A binder for this site has to cover a small hydrophobic patch while accommodating the charges around it: glutamates toward one end of a helix, lysines and an arginine toward the other. The target was the Stage 0 sporulation protein A homolog from Orenia metallireducens, possibly a single domain of it, and the starting design was a 66-residue minibinder. All structures and binding effects here were computed rather than measured, and may be mistaken.

Target sequence: MIEITNNNVLFVDDEELILAKIERKLNKEDFTMFFANSGREALRILKENEIAVIVIDLSMPKVNGIKLLKMINHDYPDLVKIIFSSYSDSQTMISALYSGDVYHYISKGIVNRDEGYKIEFIPVIKRAIERYNLIKENSRLKKGVIKAGLSLEG

Starting binder: MSRFARFLRYLRRNPDEIDDAAAEKLFRFVDEIEEDEISRLSRADRRAFRRFYRRARRRRRRARRR

In the starting model, binder Phe4, Val30, Ile33, Ile38, Phe49 and Tyr53 gathered around the target's Leu17, Ile18 and Ala20. Binder Asp31, Arg46 and Arg57 formed salt bridges with target Arg24, Glu15 and Glu23, respectively. Each trial made substitutions in the current lead, the best binder up to that point, and was compared with it. Substitutions were carried forward only when the variant took the lead.

Trial 1 changed Phe27 to Trp, Ile33 to Leu, Phe49 to Met and Tyr53 to Gln, giving a far poorer predicted binder. The original residues had lain against target Leu17, Ala20 and Arg24. The variant could not be placed reliably, perhaps because so much of that surface was reshaped at once.

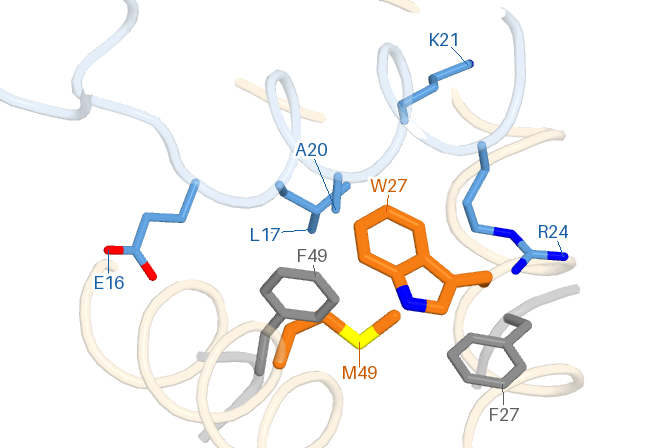
Phe27 to Trp and Phe49 to Met, overlaid on the earlier pose near target Leu17, Ala20 and Arg24, with old side chains gray, new ones orange and target residues blue. These views use one predicted model apiece and draw its polar contacts as dashes; the text goes by what most predictions agree on, which may be fewer bonds.

Trial 2, Glu35 to Leu with Asp36 to Glu, produced a better predicted binder that became the current lead. Glu35 had touched target Ser86 and Lys108 and hydrogen-bonded to the Gly109 backbone. Leu35 instead rested against Lys108 and Asn112, with a backbone hydrogen bond to the latter. Glu36, one carbon longer than the unengaged Asp36, also hydrogen-bonded to Asn112, and binder Val30 gained a backbone hydrogen bond to target Lys21. Better anchoring at Asn112 plausibly helped, though neither substitution was tested alone.

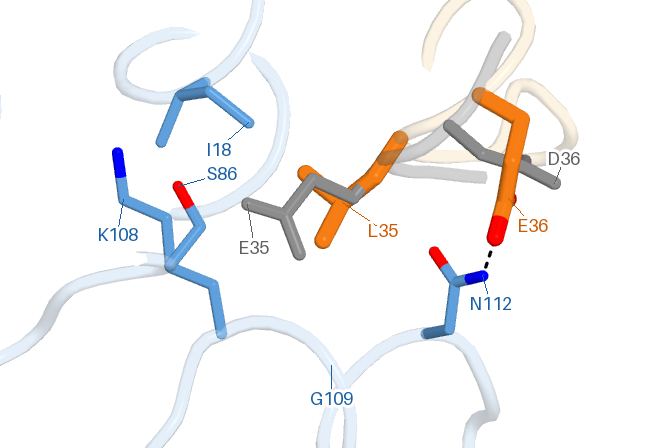
Glu35 to Leu and Asp36 to Glu beside target Lys108, Gly109 and Asn112.

In trial 3, Phe27 to Ala, Val30 to Ile, Ile33 to Val and Leu35 to Arg made a much poorer predicted binder. Ala27 hardly reached target Arg24, and binder Asp31 stopped packing there too. Ile30 kept valine's contacts, while Val33 and Arg35 retained their backbone hydrogen bonds but lost packing against target Leu17 and Asn112, respectively. Uncovering Arg24 and putting a positive charge beside target Lys108 were both possible costs.

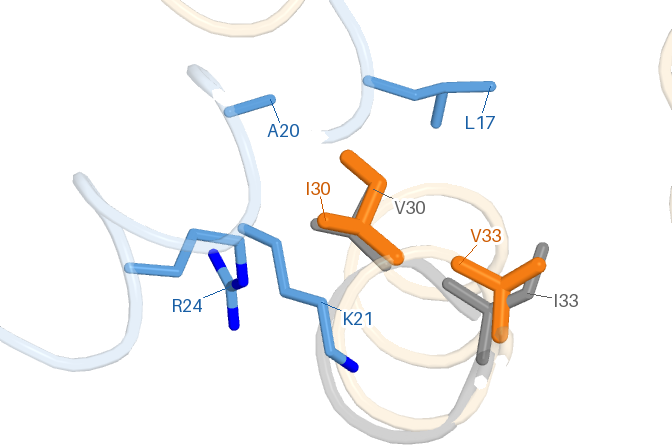
Val30 to Ile and Ile33 to Val with target Leu17, Ala20, Lys21 and Arg24.

Trial 4 paired Arg46 to Lys with Tyr53 to Trp, and the result was a comparable predicted binder. Lysine preserved the salt bridge to target Glu15. Tryptophan stayed on target Ala20 and reached Arg24, but gave up tyrosine's hydrogen bond to Glu23, while binder Val30 lost contact with Arg24. These gains and losses may have cancelled.

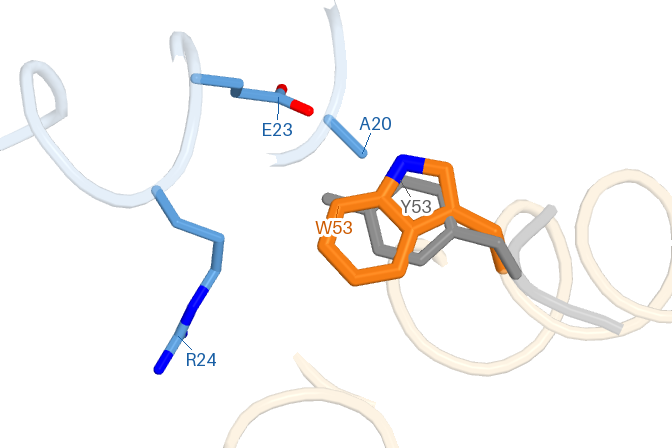
Tyr53 to Trp near target Ala20, Glu23 and Arg24.

Leu35 to Met and Arg46 to Glu, in trial 5, yielded a far poorer predicted binder. Met35 kept the backbone hydrogen bond to target Asn112 and lay against Ile18, Lys108 and Val111, and binder Val30 picked up target Leu17. Glu46, however, replaced the salt bridge to target Glu15 with two neighbouring negative charges, the likelier source of the loss.

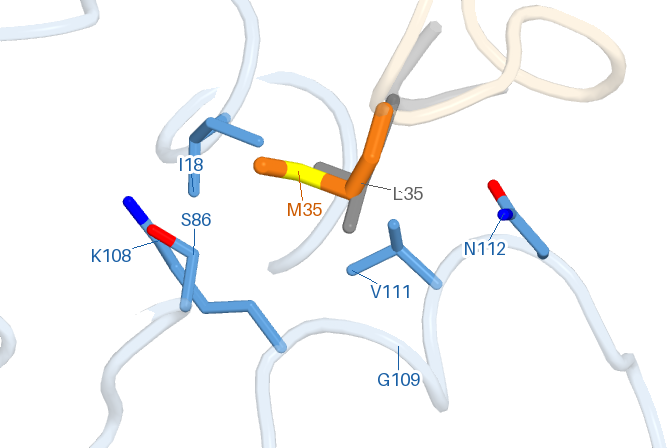
Leu35 to Met among target Ile18, Lys108, Val111 and Asn112.

Trial 6 combined Glu32 to Asn, Ile33 to Val, Arg46 to Lys and Arg57 to Lys. This was a better predicted binder, and all four substitutions entered the current lead. The lysines maintained the salt bridges to target Glu15 and Glu23, and Asn32, like the glutamate before it, only grazed target Lys21. Val33 kept its backbone hydrogen bond to Lys21. Position 33 lost its packing against target Leu17, as did position 57 against Glu23, so the contacts did not explain the gain.

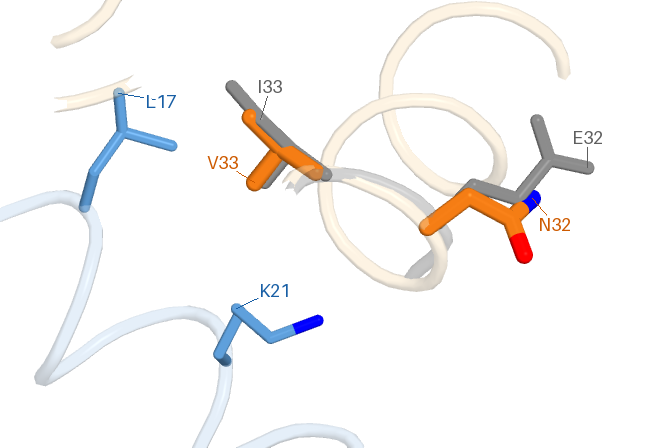
Ile33 to Val and Glu32 to Asn beside target Leu17 and Lys21.

With Val30 to Phe and Ile38 to Tyr, trial 7 was a much poorer predicted binder. Val30 had fitted against target Ala20, Lys21 and Arg24, and Ile38 against Glu15, Leu17 and Ile18. No dependable binding arrangement emerged, suggesting that at least one position lacked room for an aromatic ring.

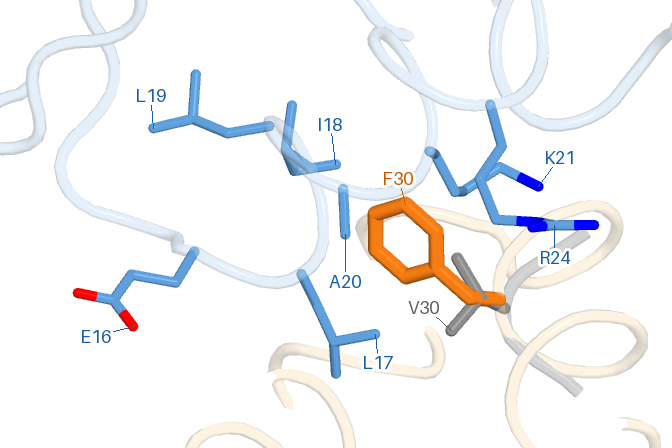
Val30 to Phe, overlaid on the earlier pose near target Ala20, Lys21 and Arg24.

Trial 8 took Ile38 to Ala and Tyr53 to His and also gave a far poorer predicted binder. Its placement was uncertain. Alanine probably left part of the surface at target Leu17 and Ile18 uncovered, and histidine may have been too short to reproduce tyrosine's hydrogen bond to target Glu23.

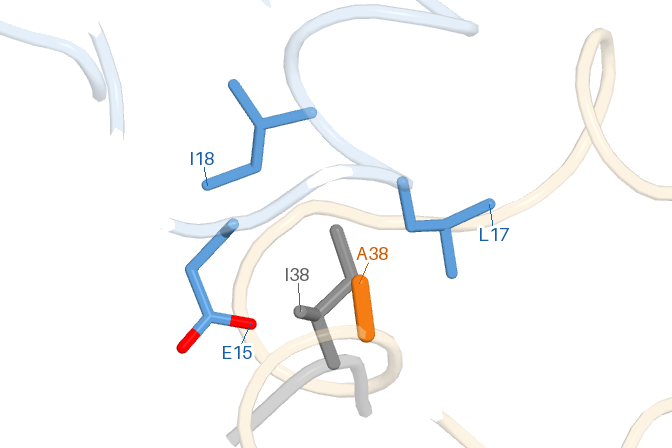
Ile38 to Ala with target Glu15, Leu17 and Ile18.

Trial 9 introduced Phe4 to His, Phe27 to Tyr, Leu35 to Ile and Phe49 to Met, for a much poorer predicted binder. His4 lost target Leu17 and Met49 lost Ala20, while Tyr27 stayed on Arg24. Ile35 settled against target Ile18, Lys21, Phe84 and Lys108, without the backbone hydrogen bond to Asn112. Binder Arg50 switched its salt bridge from target Glu16 to Glu15, and binder Arg54 took up Glu16. The new contacts apparently could not make up for those lost.

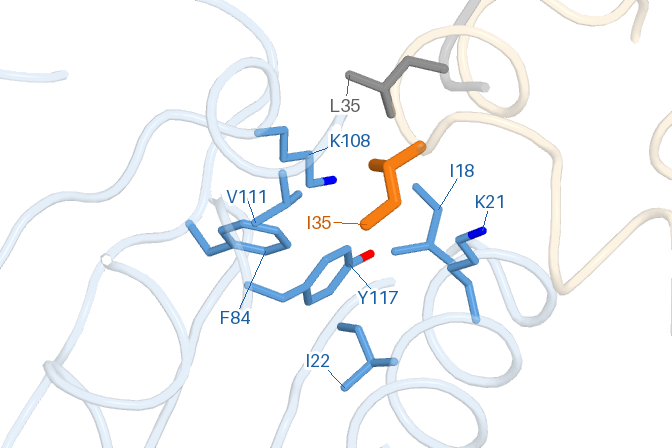
Leu35 to Ile among target Ile18, Lys21, Phe84 and Lys108.

In trial 10, Phe27 to Ile, Val30 to Ala, Val33 to Ile and Glu34 to Pro left a far poorer predicted binder. This stretch had contacted target Ala20, Lys21, Arg24 and Asn112, and the variant found no well-defined position. Smaller side chains at 27 and 30 may have loosened the fit, or proline may have distorted the loop.

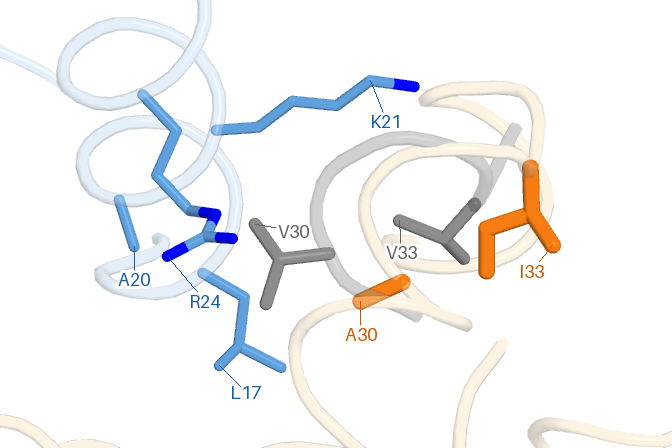
Val30 to Ala and Val33 to Ile near target Leu17, Ala20, Lys21 and Arg24.

Trial 11 changed Val33 to Ala and Glu36 to Met; the variant was a much poorer predicted binder. It gave no trustworthy model of the complex. Methionine would be a poor stand-in for glutamate in the hydrogen bond to target Asn112. Alanine could in principle keep the backbone bond to target Lys21, but may have supported the loop less well.

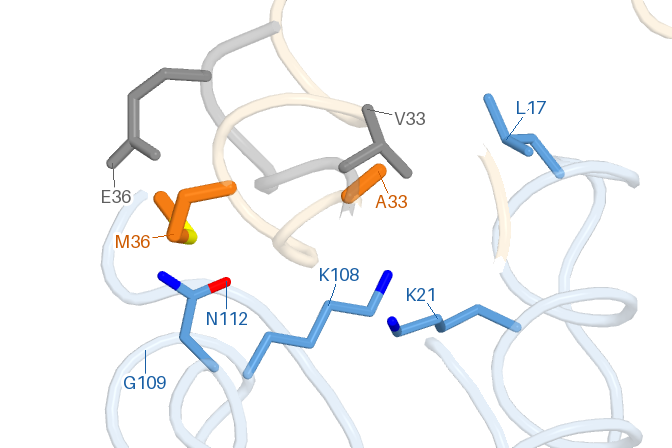
Glu36 to Met and Val33 to Ala with target Lys21, Lys108 and Asn112.

Phe4 to Asn, Asp31 to His, Val33 to Ile and Glu34 to Arg made trial 12 a far poorer predicted binder. Asn4 no longer reached target Leu17, although binder Phe29 now did. His31 lay against target Lys25 but lost the backbone hydrogen bond to it, along with the packing and salt bridge at Arg24. Positions 33 and 34 kept their contacts, which pointed toward positions 4 and 31 without separating them.

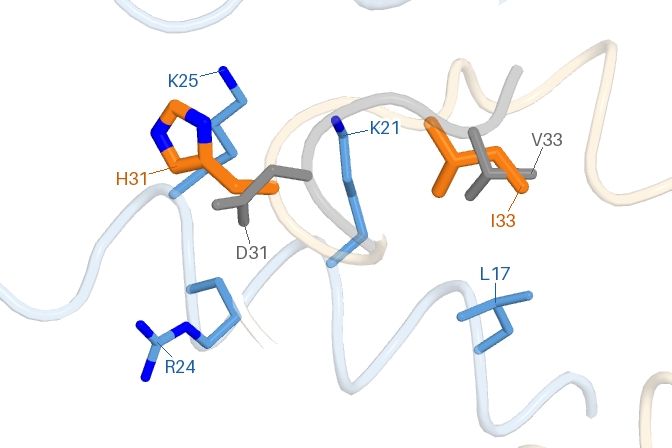
Asp31 to His and Val33 to Ile beside target Lys21, Arg24 and Lys25.

Trial 13, Met1 to Pro with Glu34 to Thr, gave about as good a predicted binder as the current lead, which stayed in place. Position 1 made no lasting target contact in either form. Threonine rested on target Asn112 as glutamate had, suggesting that this contact needed no negative charge.

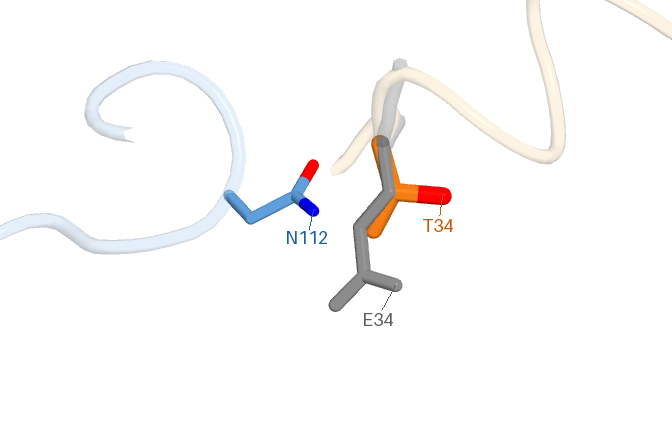
Glu34 to Thr next to target Asn112.

Trial 14 changed the binder's own Ile18 to Met and Arg60 to Ala. The variant was a better predicted binder and took over as the current lead. Arg60 had sat close to target Arg24, so alanine probably relieved a repulsion between positive charges, despite making no steady contact itself. Binder position 18 did not engage the target before or after, but an indirect contribution could not be excluded.

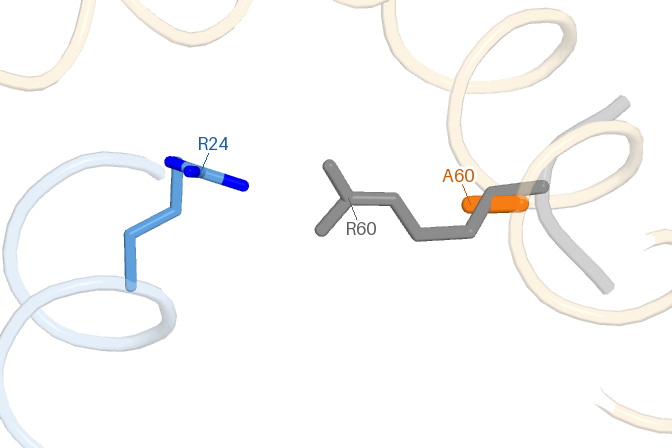
Arg60 to Ala with target Arg24.

In trial 15, Ile38 to Val and Tyr53 to Arg resulted in a much poorer predicted binder. Val38 touched the same target residues as isoleucine, and Arg53 kept target Ala20 while forming salt bridges with Glu16 and Glu23. Binder Asp31 lost its packing against target Arg24. The contacts did not readily explain so large a drop, though valine may have filled its space less fully, and exposed salt bridges often contribute little.

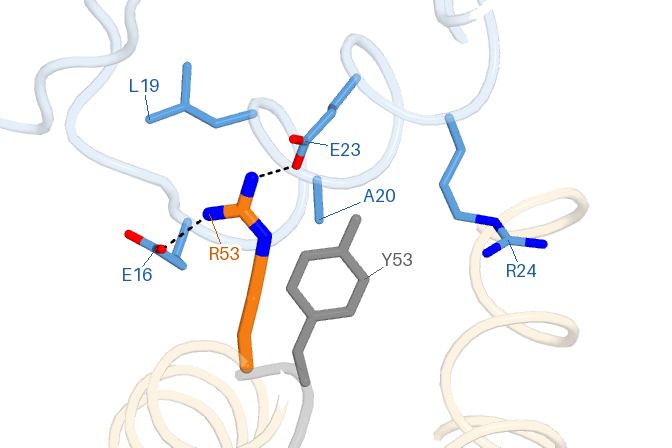
Tyr53 to Arg near target Glu16, Ala20 and Glu23.

Trial 16 brought Asp20 to Glu together with Tyr53 to Trp and gave a roughly equivalent predicted binder. Binder position 20 remained unengaged. Trp53 again traded the hydrogen bond to target Glu23 for packing against Arg24, while binder Val30 lost Arg24 and binder Asp31 lost its backbone hydrogen bond to target Lys21. As in trial 4, the larger ring seemed tolerated without offering an advantage.

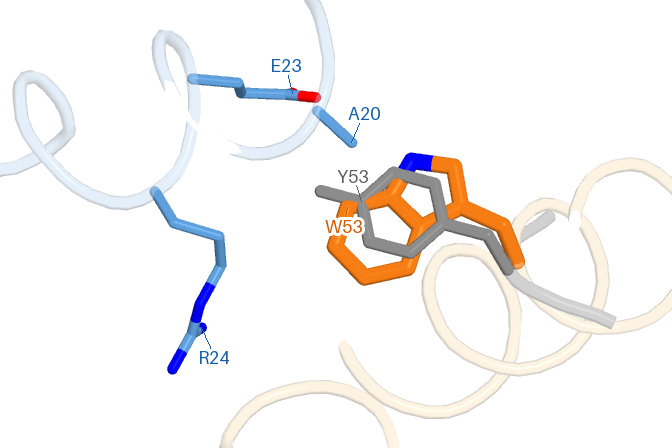
Tyr53 to Trp beside target Ala20, Glu23 and Arg24.

After Glu34 to Thr and Arg58 to Ala, trial 17 was neither a clearly better nor a clearly poorer predicted binder. Thr34 again preserved the contact with target Asn112. Unlike binder Arg60, Arg58 had shown no charge conflict with the target, which may be why removing it made little difference.

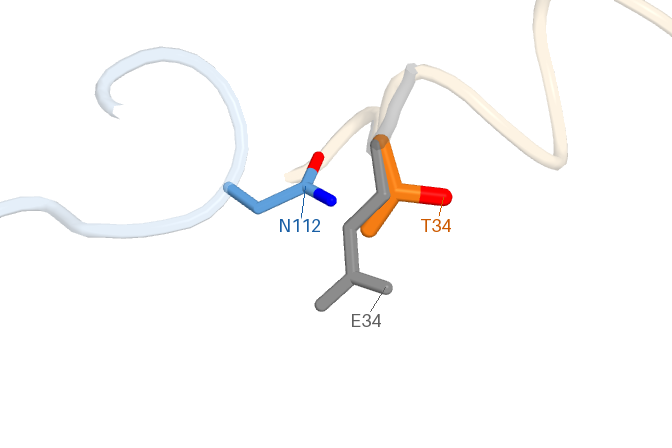
Glu34 to Thr with target Asn112.

Trial 18 combined Val30 to Leu, Glu34 to Tyr, Ile38 to Met and Phe49 to Tyr, producing a far poorer predicted binder. How it would sit on the target was unresolved. Val30, Ile38 and Phe49 had together covered target Leu17, Ile18 and Ala20, and longer side chains or an added hydroxyl may have spoiled that fit.

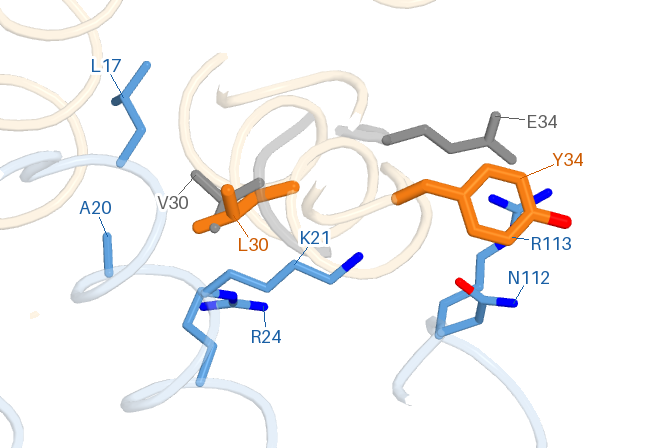
Val30 to Leu and Glu34 to Tyr near target Ala20, Lys21, Arg24 and Asn112.

Leu35 to Pro, Phe52 to Leu, Lys57 to Arg and Arg59 to Glu, in trial 19, gave a much poorer predicted binder. Pro35 touched target Lys108 and Asn112 but lost Val111 and the backbone hydrogen bond to Asn112. The hydrogen bonds from binder Glu36 to Asn112 and from binder Asp31 to target Lys21 also disappeared. Arg57 kept the salt bridge to target Glu23, and positions 52 and 59 had no steady target partners. Proline, which lacks a backbone NH, was a likely cause, although the other substitutions could have affected the fold.

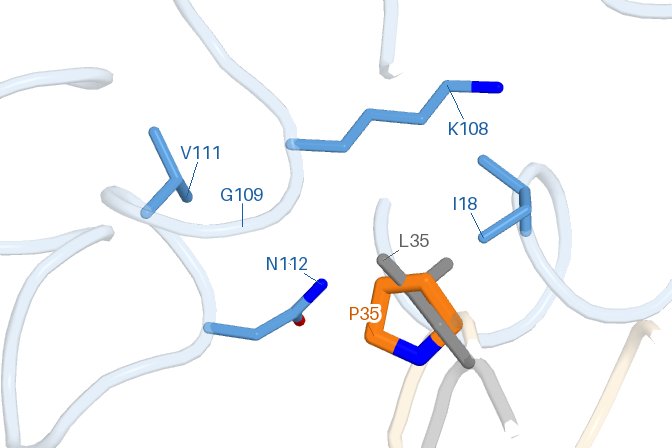
Leu35 to Pro among target Lys108, Val111 and Asn112.

The best design overall came from trial 14 and was a far better predicted binder than the start, with a confidently modelled interface. It carried Ile18 to Met, Glu32 to Asn, Ile33 to Val, Glu35 to Leu, Asp36 to Glu, Arg46 to Lys, Arg57 to Lys and Arg60 to Ala.

Final binder: MSRFARFLRYLRRNPDEMDDAAAEKLFRFVDNVELEEISRLSRADKRAFRRFYRRAKRRARRARRR

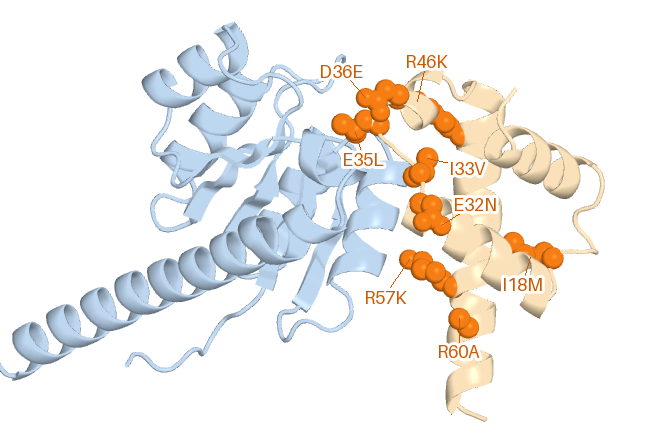
The final complex, with the target pale blue, the binder pale orange and the side chains that differ from the start shown as orange spheres.

The predictions favored a closely fitted hydrophobic centre, with binder Phe4, Val30, Ile38 and Phe49 over target Leu17, Ile18 and Ala20. Aromatic residues flanked it: Phe27 against target Arg24, and Tyr or Trp at binder position 53 against Ala20. Binder Asp31 and Val33 made backbone hydrogen bonds to target Lys21, while binder Leu35 and Glu36 held the patch formed by target Lys108, Val111 and Asn112. Binder position 34 accepted either Glu or Thr. Around the rim, the favored charges complemented the target's: Asp31 opposite Arg24, and basic residues at 46, 50 and 57 opposite Glu15, Glu16 and Glu23, with a neutral residue at 60.

Because substitutions were always tested in groups, the preferences at single positions remained inferences. Within that limit, the predictions argued against resizing binder positions 30 and 38, removing the aromatic rings at 4, 27, 49 and 53, giving up the hydrogen bonds to target Asn112, and placing like charges beside target Glu15 or Arg24.